# Fitting a nanobody to a helical face of dihydroneopterin aldolase

The site on dihydroneopterin aldolase from *Caballeronia fortuita* posed a mixed chemical problem. Its helices presented hydrophobic side chains close to charges of both signs, with exposed backbone carbonyls and amides nearby. A binder had to cover the nonpolar surface without stranding the polar groups around it.

Target sequence: MDIVYIEGLTGETVVGIDKSELHDPQTVRMSLAIGVATLRACATDRIEDTINYAAVREAIHVLLASHGVQLLEALAERIAQMVIADFGAQWVRVVLAKPAKFDDVDAVGVVIERRRRGANRDLGWIGRGYVVG

Starting nanobody: QVQLQESGGGLVQAGGSLRLSCAASGNIDSILGMGWYRQAPGKEREFVAGINYKNTIYADSVKGRFTISRDNAKNTVYLQMNSLKPEDTAVYYCAAYDNRTARVYWGQGTQVTVSS

Predicted structure:
Amino acid sequence: MDIVYIEGLTGETVVGIDKSELHDPQTVRMSLAIGVATLRACATDRIEDTINYAAVREAIHVLLASHGVQLLEALAERIAQMVIADFGAQWVRVVLAKPAKFDDVDAVGVVIERRRRGANRDLGWIGRGYVVG
Amino acid sequence: QVQLQESGGGLVQAGGSLRLSCAASGNIDSILGMGWYRQAPGKEREFVAGINYKNTIYADSVKGRFTISRDNAKNTVYLQMNSLKPEDTAVYYCAAYDNRTARVYWGQGTQVTVSS
Repeated sequence: MDIVYIEGLTGETVVGIDKSELHDPQTVRMSLAIGVATLRACATDRIEDTINYAAVREAIHVLLASHGVQLLEALAERIAQMVIADFGAQWVRVVLAKPAKFDDVDAVGVVIERRRRGANRDLGWIGRGYVVG
Repeated sequence: QVQLQESGGGLVQAGGSLRLSCAASGNIDSILGMGWYRQAPGKEREFVAGINYKNTIYADSVKGRFTISRDNAKNTVYLQMNSLKPEDTAVYYCAAYDNRTARVYWGQGTQVTVSS
């Protein structure tokens, strides 16, 4: 499995359950590791044979402006599922952080990993997939 | 299957105004918000403004000049652009994230040209 990564991507979004967070945008910072079976561009030197990280960046900004979730965990899940669904990732790690509200903490965040699953991906309870609909 | 259709682009003099519309159709029940993006020649596409059921967000470069709004009955999002500058010249795209399919959808874009 070969990995393409995006490190230190920032964007504005409204996230959090604290009253000070409910309506005010915060800068979130994220890093993505995106796994594919074989990165063919290593041999072909063609852009269509790799993950288009510029397009991933654009899609993340759409998601940051249009999501309806409250928790960093849920936002990270949406990012992971989008990268799987739209970019054909077989595996993704999402590191997502926001500024902390505490003087002695710089940031709080989550790290999640997700894998692409087949058509019967939800074997009952084991991982309510984030395939909405 | 979500379709986004922009309209309202055109040529306008600096200081003028335009209103863009983005109509959403198809399986839109899981679209909770939409946004506007623009791409000037030779530049990367950049965020302009976004709206969901709770909040609006604006890029700093347009804050105070542009207003995003929505009409839920028509499934349409608007971008009112006032005090336009030549730097606002770009193709404007609307886009949305579908929570059901985890997919991002883009419109085809509408050209805005601001002459000095």

All structures and outcomes here were computed, and none was confirmed by experiment. Numbering runs sequentially along each chain and follows no antibody scheme.

The starting nanobody gathered Tyr37, Ala95, Val104 and Trp106 around target Val62. Its CDR2 reached target Val14, His23 and His67, while CDR3 extended to target Arg78 and Asp86. Each step mutated the reference, meaning the best design up to that point, and was compared with it.

## Step 1: N99I

With N99I, predicted affinity worsened sharply. Binder Asn99, in CDR3, had hydrogen-bonded to target Arg78, and the variant could not be placed confidently on the target. Isoleucine has no side-chain acceptor, so it probably left the arginine without a partner.

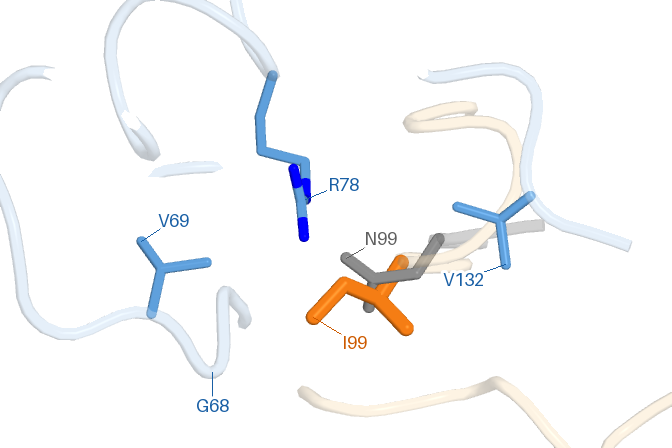
N99I overlaid on the reference pose near target Arg78 and Val132, with the old side chain gray, the new one orange and target residues blue. Here and below, any dashes link polar atoms that lie close in one sampled model; the text counts only contacts that most of the models share.

## Step 2: R100W

R100W pushed predicted binding far downward. Arg100 in CDR3 had only grazed target Val131, yet tryptophan left no reliable model of the complex. So faint a contact did not explain the loss.

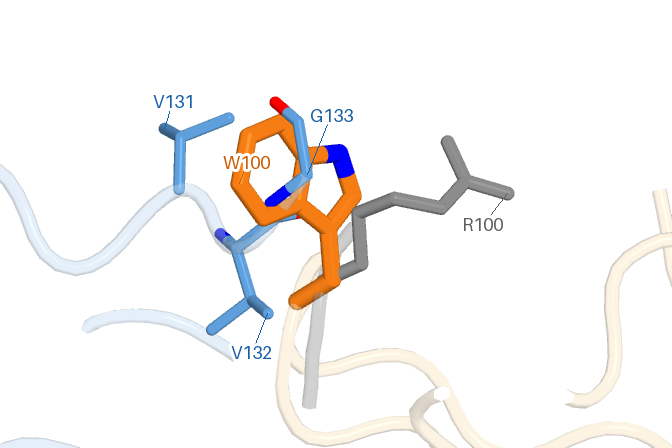
R100W overlaid on the reference pose beside target Val131, Val132 and Gly133.

## Step 3: G33E + A102V + V104I

G33E + A102V + V104I seemed to hurt predicted binding badly. In CDR1, Gly33 had brushed target Ser66. In CDR3, Ala102 had rested on target Gln81, and Val104 on target Ala59 and Val62, with a backbone hydrogen bond to Asp86. No convincing pose emerged. Every side chain grew, so crowding was plausible, though its source was unclear.

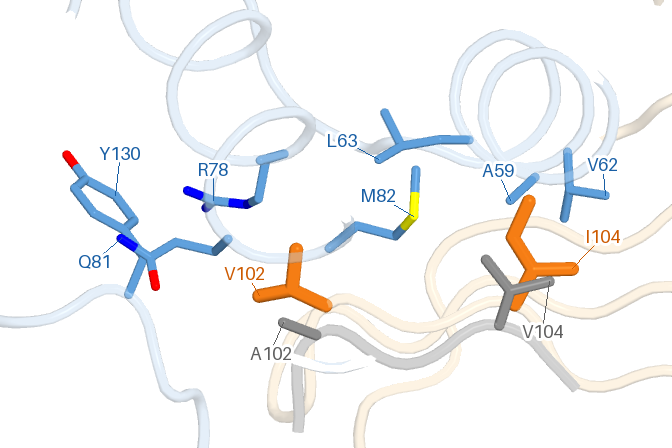
V104I and A102V overlaid on the reference pose near target Ala59, Val62 and Gln81.

## Step 4: M34L + Y97W + T101S

Given M34L + Y97W + T101S, modelled binding dropped steeply. Tyr97 in CDR3 had lain against target Leu63, Arg78 and Met82, whereas binder Met34 and Thr101 only skimmed target Ser66 and Ala85, respectively. The variant's placement was uncertain. The larger indole may have fitted poorly, but its effect was not isolated.

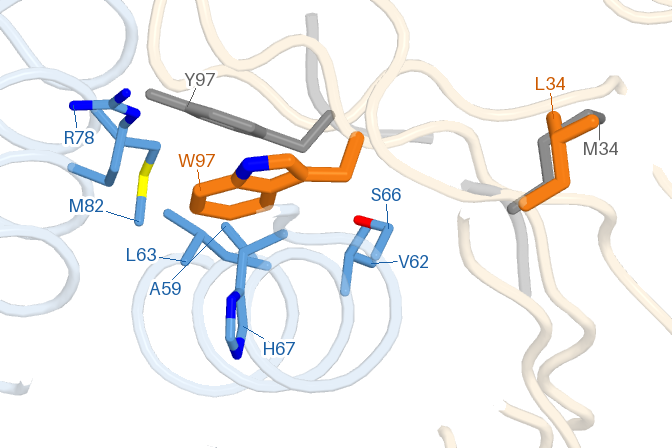
Y97W and M34L overlaid on the reference pose near target Leu63, Ser66, Arg78 and Met82.

## Step 5: G33E + I51Q + N52T

G33E + I51Q + N52T probably made a much worse binder, according to the prediction. In CDR2, Asn52 had hydrogen-bonded to the backbone of target His67, and Ile51 lay lightly against target Ala65. No dependable complex resulted. Threonine may have been too short for that bond, or glutamate too large for the space Gly33 occupied beside target Ser66.

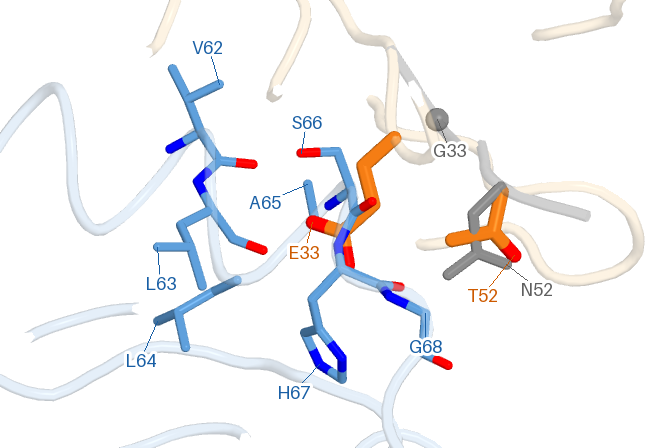
G33E and N52T overlaid on the reference pose near target Ala65, Ser66 and His67.

## Step 6: R103L

When R103L was modelled, it appeared to impair binding severely. Arg103 in CDR3 had formed a salt bridge with target Asp86, hydrogen-bonded to the backbone of Ala85 and leaned on both residues. Leucine offered neither charge nor a side-chain donor, which probably explained why no credible pose remained.

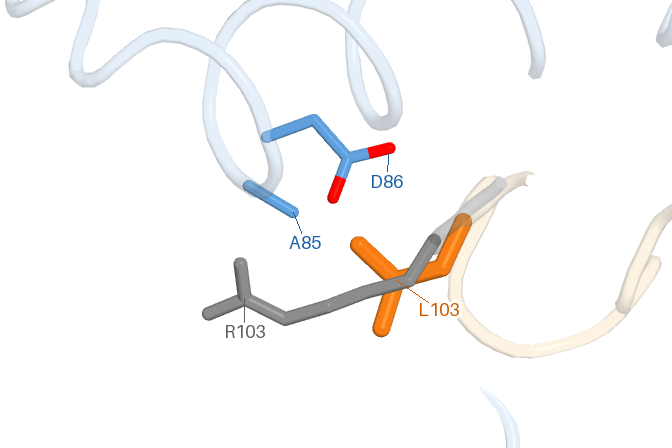
R103L overlaid on the reference pose beside target Ala85 and Asp86.

## Step 7: R103F

Predicted affinity also worsened greatly with R103F. The binding arrangement was again unresolved, and a ring could not replace the binder arginine's salt bridge to target Asp86. Together, the two substitutions suggested that this position needed polar, probably cationic, chemistry more than hydrophobic bulk.

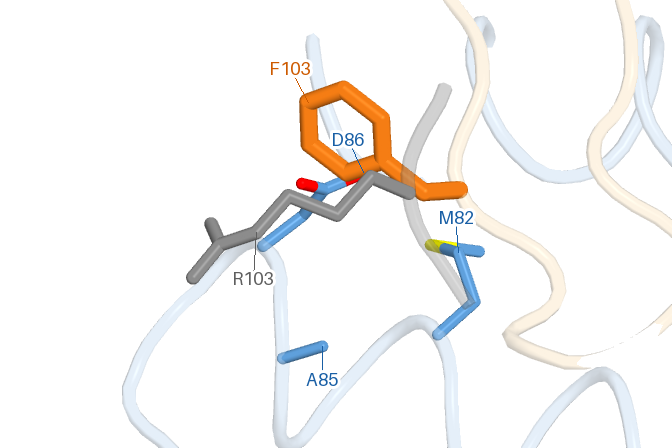
R103F overlaid on the reference pose near target Met82, Ala85 and Asp86.

## Step 8: N99D

N99D pushed predicted binding far upward. The binder's hydrogen bond to target Arg78 became a salt bridge, although binder Tyr97 lost contact with target Met82. Aspartate keeps asparagine's shape while adding a negative charge, so charge pairing was the likely benefit, consistent with the loss seen for isoleucine. This variant became the reference.

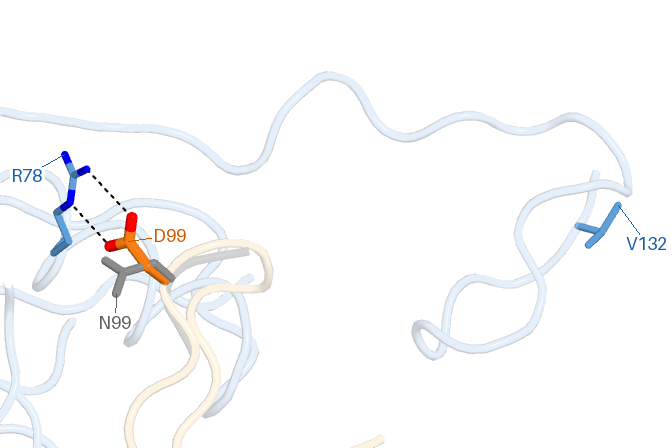
N99D with target Arg78 and Val132.

## Step 9: L32T + K54R + A102Y

L32T + K54R + A102Y seemed to help predicted binding. In CDR1, Thr32 hydrogen-bonded to the backbone of target Ser66, which leucine had only grazed. Tyr102 in CDR3 covered target Arg78 as well as Gln81, where alanine had lain on Gln81 alone. Arg54 in CDR2 stayed peripheral, brushing target His23 and now Gln70. The hydroxyl and the ring were both plausible contributors, but could not be credited separately. All three mutations entered the reference.

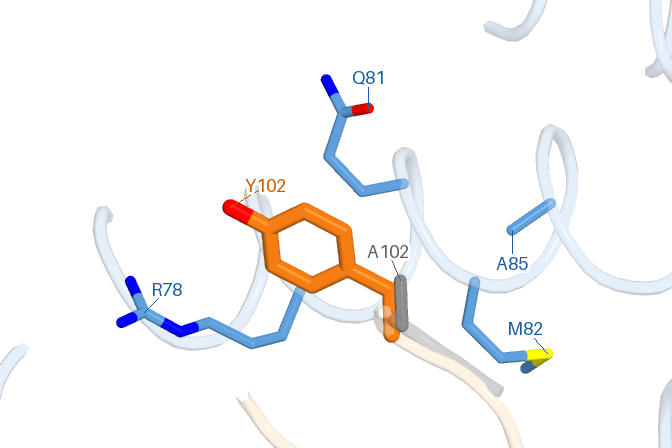
A102Y with target Arg78, Gln81, Met82 and Ala85.

## Step 10: I51E + N55W + A95F

Given I51E + N55W + A95F, computed binding fell a long way. In CDR2, Trp55 kept asparagine's contact with target Val14 and added Ala65 and His67, but gave up the hydrogen bond to His23. Glu51 only skirted target Ala65 and Ser66, while Phe95 in CDR3 met target Val62, as alanine had.

Elsewhere, binder Tyr102 gained target Met82, but binder Tyr37 lost its hold on target His61, and the reference's backbone hydrogen bond between binder Gly33 and target Ser66 disappeared. The added bulk may have displaced the helix from the nanobody.

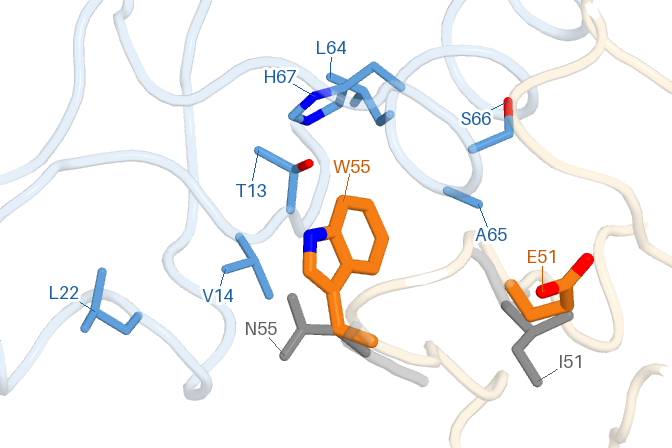
N55W and I51E with target Val14, Ala65, Ser66 and His67.

## Step 11: Y102L

Y102L was predicted to give a weaker binder. Leucine kept the contact with target Gln81 but lost Arg78. Binder Tyr97 also left that arginine and binder Arg103 no longer rested on target Ala85, although binder Asn52 gained target Ser66. This single change supported a role for Tyr102, whose long, flat side chain probably spanned the site better.

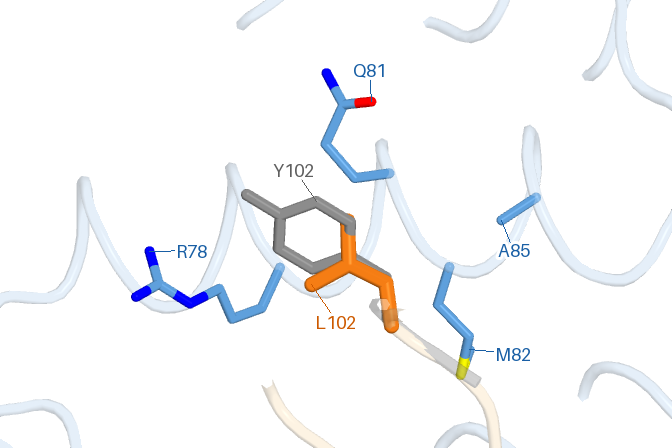
Y102L with target Arg78, Gln81 and Ala85.

## Step 12: N52D + D99P + Y102W

In the model, N52D + D99P + Y102W appeared to impair binding heavily. Proline removed the binder's salt bridge to target Arg78, tryptophan enlarged the ring lying on that arginine and Gln81, and Asp52 lacked the amide that had probably bonded to the backbone of target His67. Any of these could have contributed to the absence of a trustworthy pose.

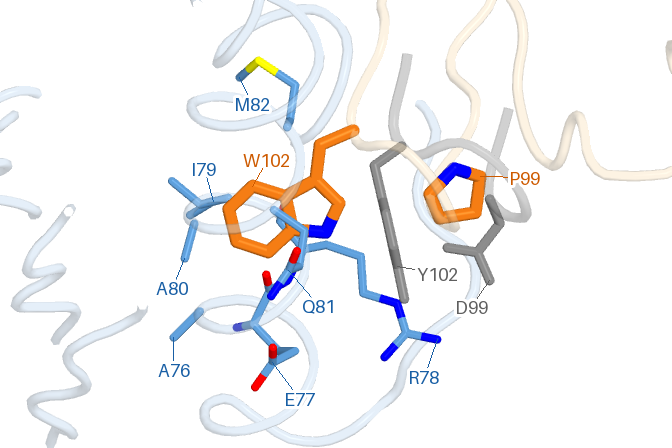
Y102W and D99P overlaid on the reference pose near target Arg78, Gln81 and Met82.

## Step 13: G33Q + M34H + V104H

With G33Q + M34H + V104H, expected affinity worsened markedly. Binder Gly33 had bonded to the backbone of target Ser66, with Met34 just alongside, and binder Val104 had covered target Ala59 and Val62. The variant found no well-defined position. Larger polar groups may have suited neither the close backbone approach nor the hydrophobic patch.

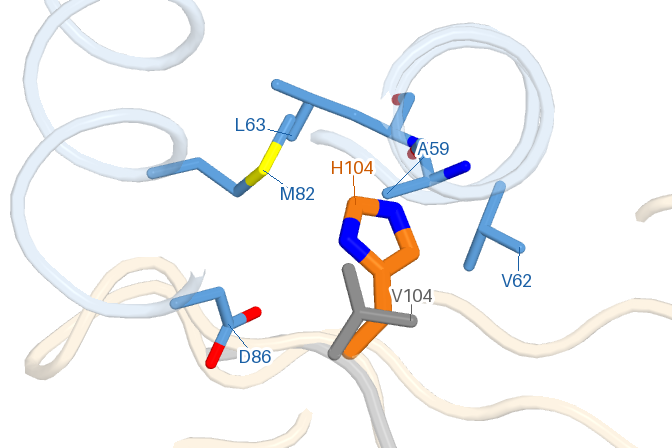
V104H overlaid on the reference pose near target Ala59, Val62 and Asp86.

## Step 14: G50D

G50D drove predicted binding steeply downward. Gly50, at the start of CDR2, had only brushed target Ala65, yet the variant's pose was unreliable. The light contact may have concealed a tight space, where aspartate would add bulk and an unpaired charge.

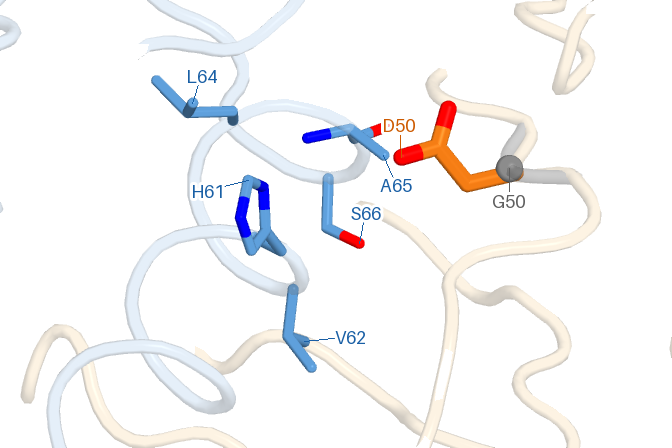
G50D overlaid on the reference pose near target Val62, Ala65 and Ser66.

## Step 15: N55F

N55F seemed to matter little for predicted binding. Phenylalanine traded the hydrogen bond to target His23 for packing on Ala65 and His67, while keeping Val14. Binder Ile57 shifted from target Thr13 and Val14 toward Ala65, and binder Asn52 gained a bond to the Ala65 backbone and contact with Ser66. Gains and losses apparently balanced, and the reference kept Asn55. Tryptophan had met the same residues in step 10, hinting that the trouble there lay in its greater size or the accompanying mutations.

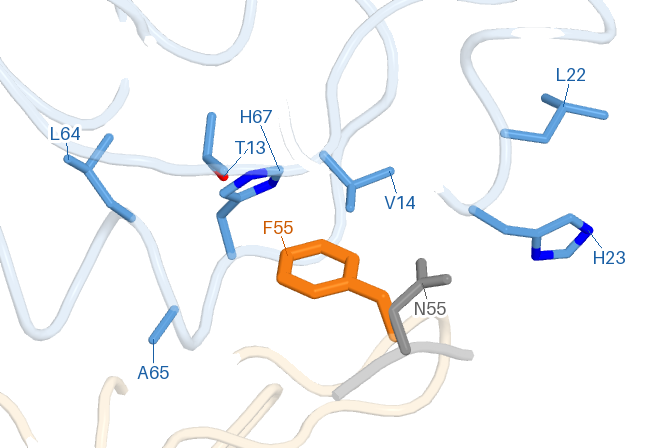
N55F with target Val14, His23, Ala65 and His67.

## Step 16: Y97V

Given Y97V, modelled binding dropped sharply. Binder Tyr97 had stretched across target Leu63, Ser66 and Arg78, but valine reached only Val62 and Leu63. Binder Tyr37 also lost its packing against target His61. New contacts from binder Met34 to target Ser66 and binder Asp99 to target Arg78 did not compensate, suggesting that tyrosine's reach mattered.

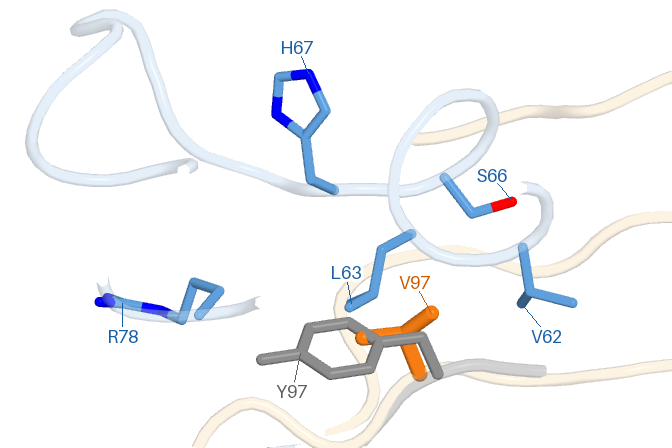
Y97V with target Val62, Leu63, Ser66 and Arg78.

## Step 17: G33I + Y97F + Y102Q

G33I + Y97F + Y102Q gave what was predicted to be a far poorer binder. The mutations put a branched side chain beside target Ser66, removed the hydroxyl of binder Tyr97 and took the ring at binder position 102 away from target Arg78. With no secure pose and three changes at once, the importance of that hydroxyl remained open.

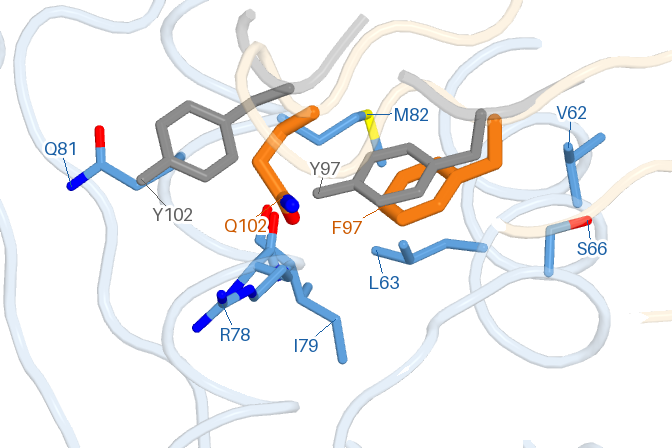
Y97F and Y102Q overlaid on the reference pose near target Leu63, Arg78 and Gln81.

## Step 18: G33I + A96K + Y97R

As modelled, G33I + A96K + Y97R appeared to weaken binding greatly. Ala96 in CDR3 had only skimmed target Val62, while Tyr97 had lain on target Leu63, Ser66 and Arg78. No confident complex emerged. New positive charges near hydrophobic residues and an arginine were plausible liabilities, as was crowding at binder position 33.

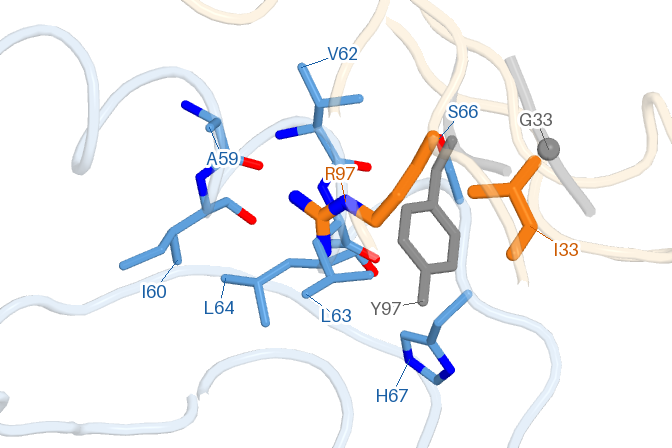
Y97R and G33I overlaid on the reference pose near target Leu63, Ser66 and His67.

## The final design: L32T + K54R + N99D + A102Y

The best design came from step 9. It had a confidently modelled interface and was predicted to bind far better than the start.

Final sequence: QVQLQESGGGLVQAGGSLRLSCAASGNIDSITGMGWYRQAPGKEREFVAGINYRNTIYADSVKGRFTISRDNAKNTVYLQMNSLKPEDTAVYYCAAYDDRTYRVYWGQGTQVTVSS

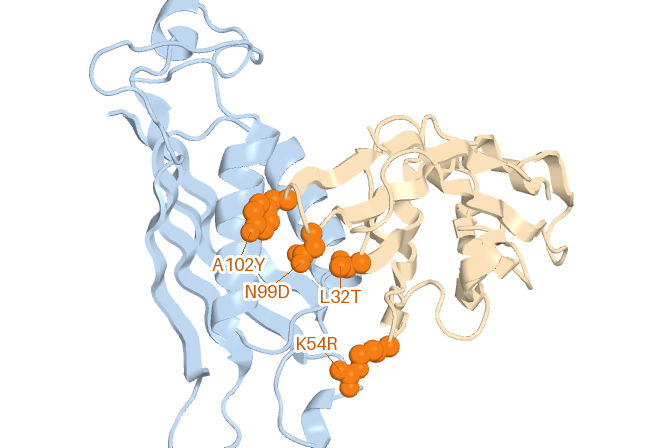
The final complex, with the target pale blue, the binder pale orange and side chains differing from the start shown as orange spheres.

## What the predictions favored

The predictions favored matched charges at two places: binder Asp99 against target Arg78, and binder Arg103 against target Asp86. Hydrophobic replacements at either position were strongly disfavored. Tyrosines at binder positions 97 and 102 also lay on Arg78, and each fared better than the shorter aliphatic residue tested alone against it.

Binder Tyr37, Ala95, Val104 and Trp106 maintained the packing around target Val62, and framework Arg45 paired with target Glu58, although these contributions were not isolated. Binder Thr32, Gly33 and Asn52 supplied hydrogen bonds to the backbone of target Ser66 and His67, while position 55 accepted either asparagine or phenylalanine.

The predictions argued against aspartate at binder position 50 and tryptophan at 100, however slight the original contacts looked. They also favored keeping Gly33, with the caveat that it was only ever replaced alongside other mutations.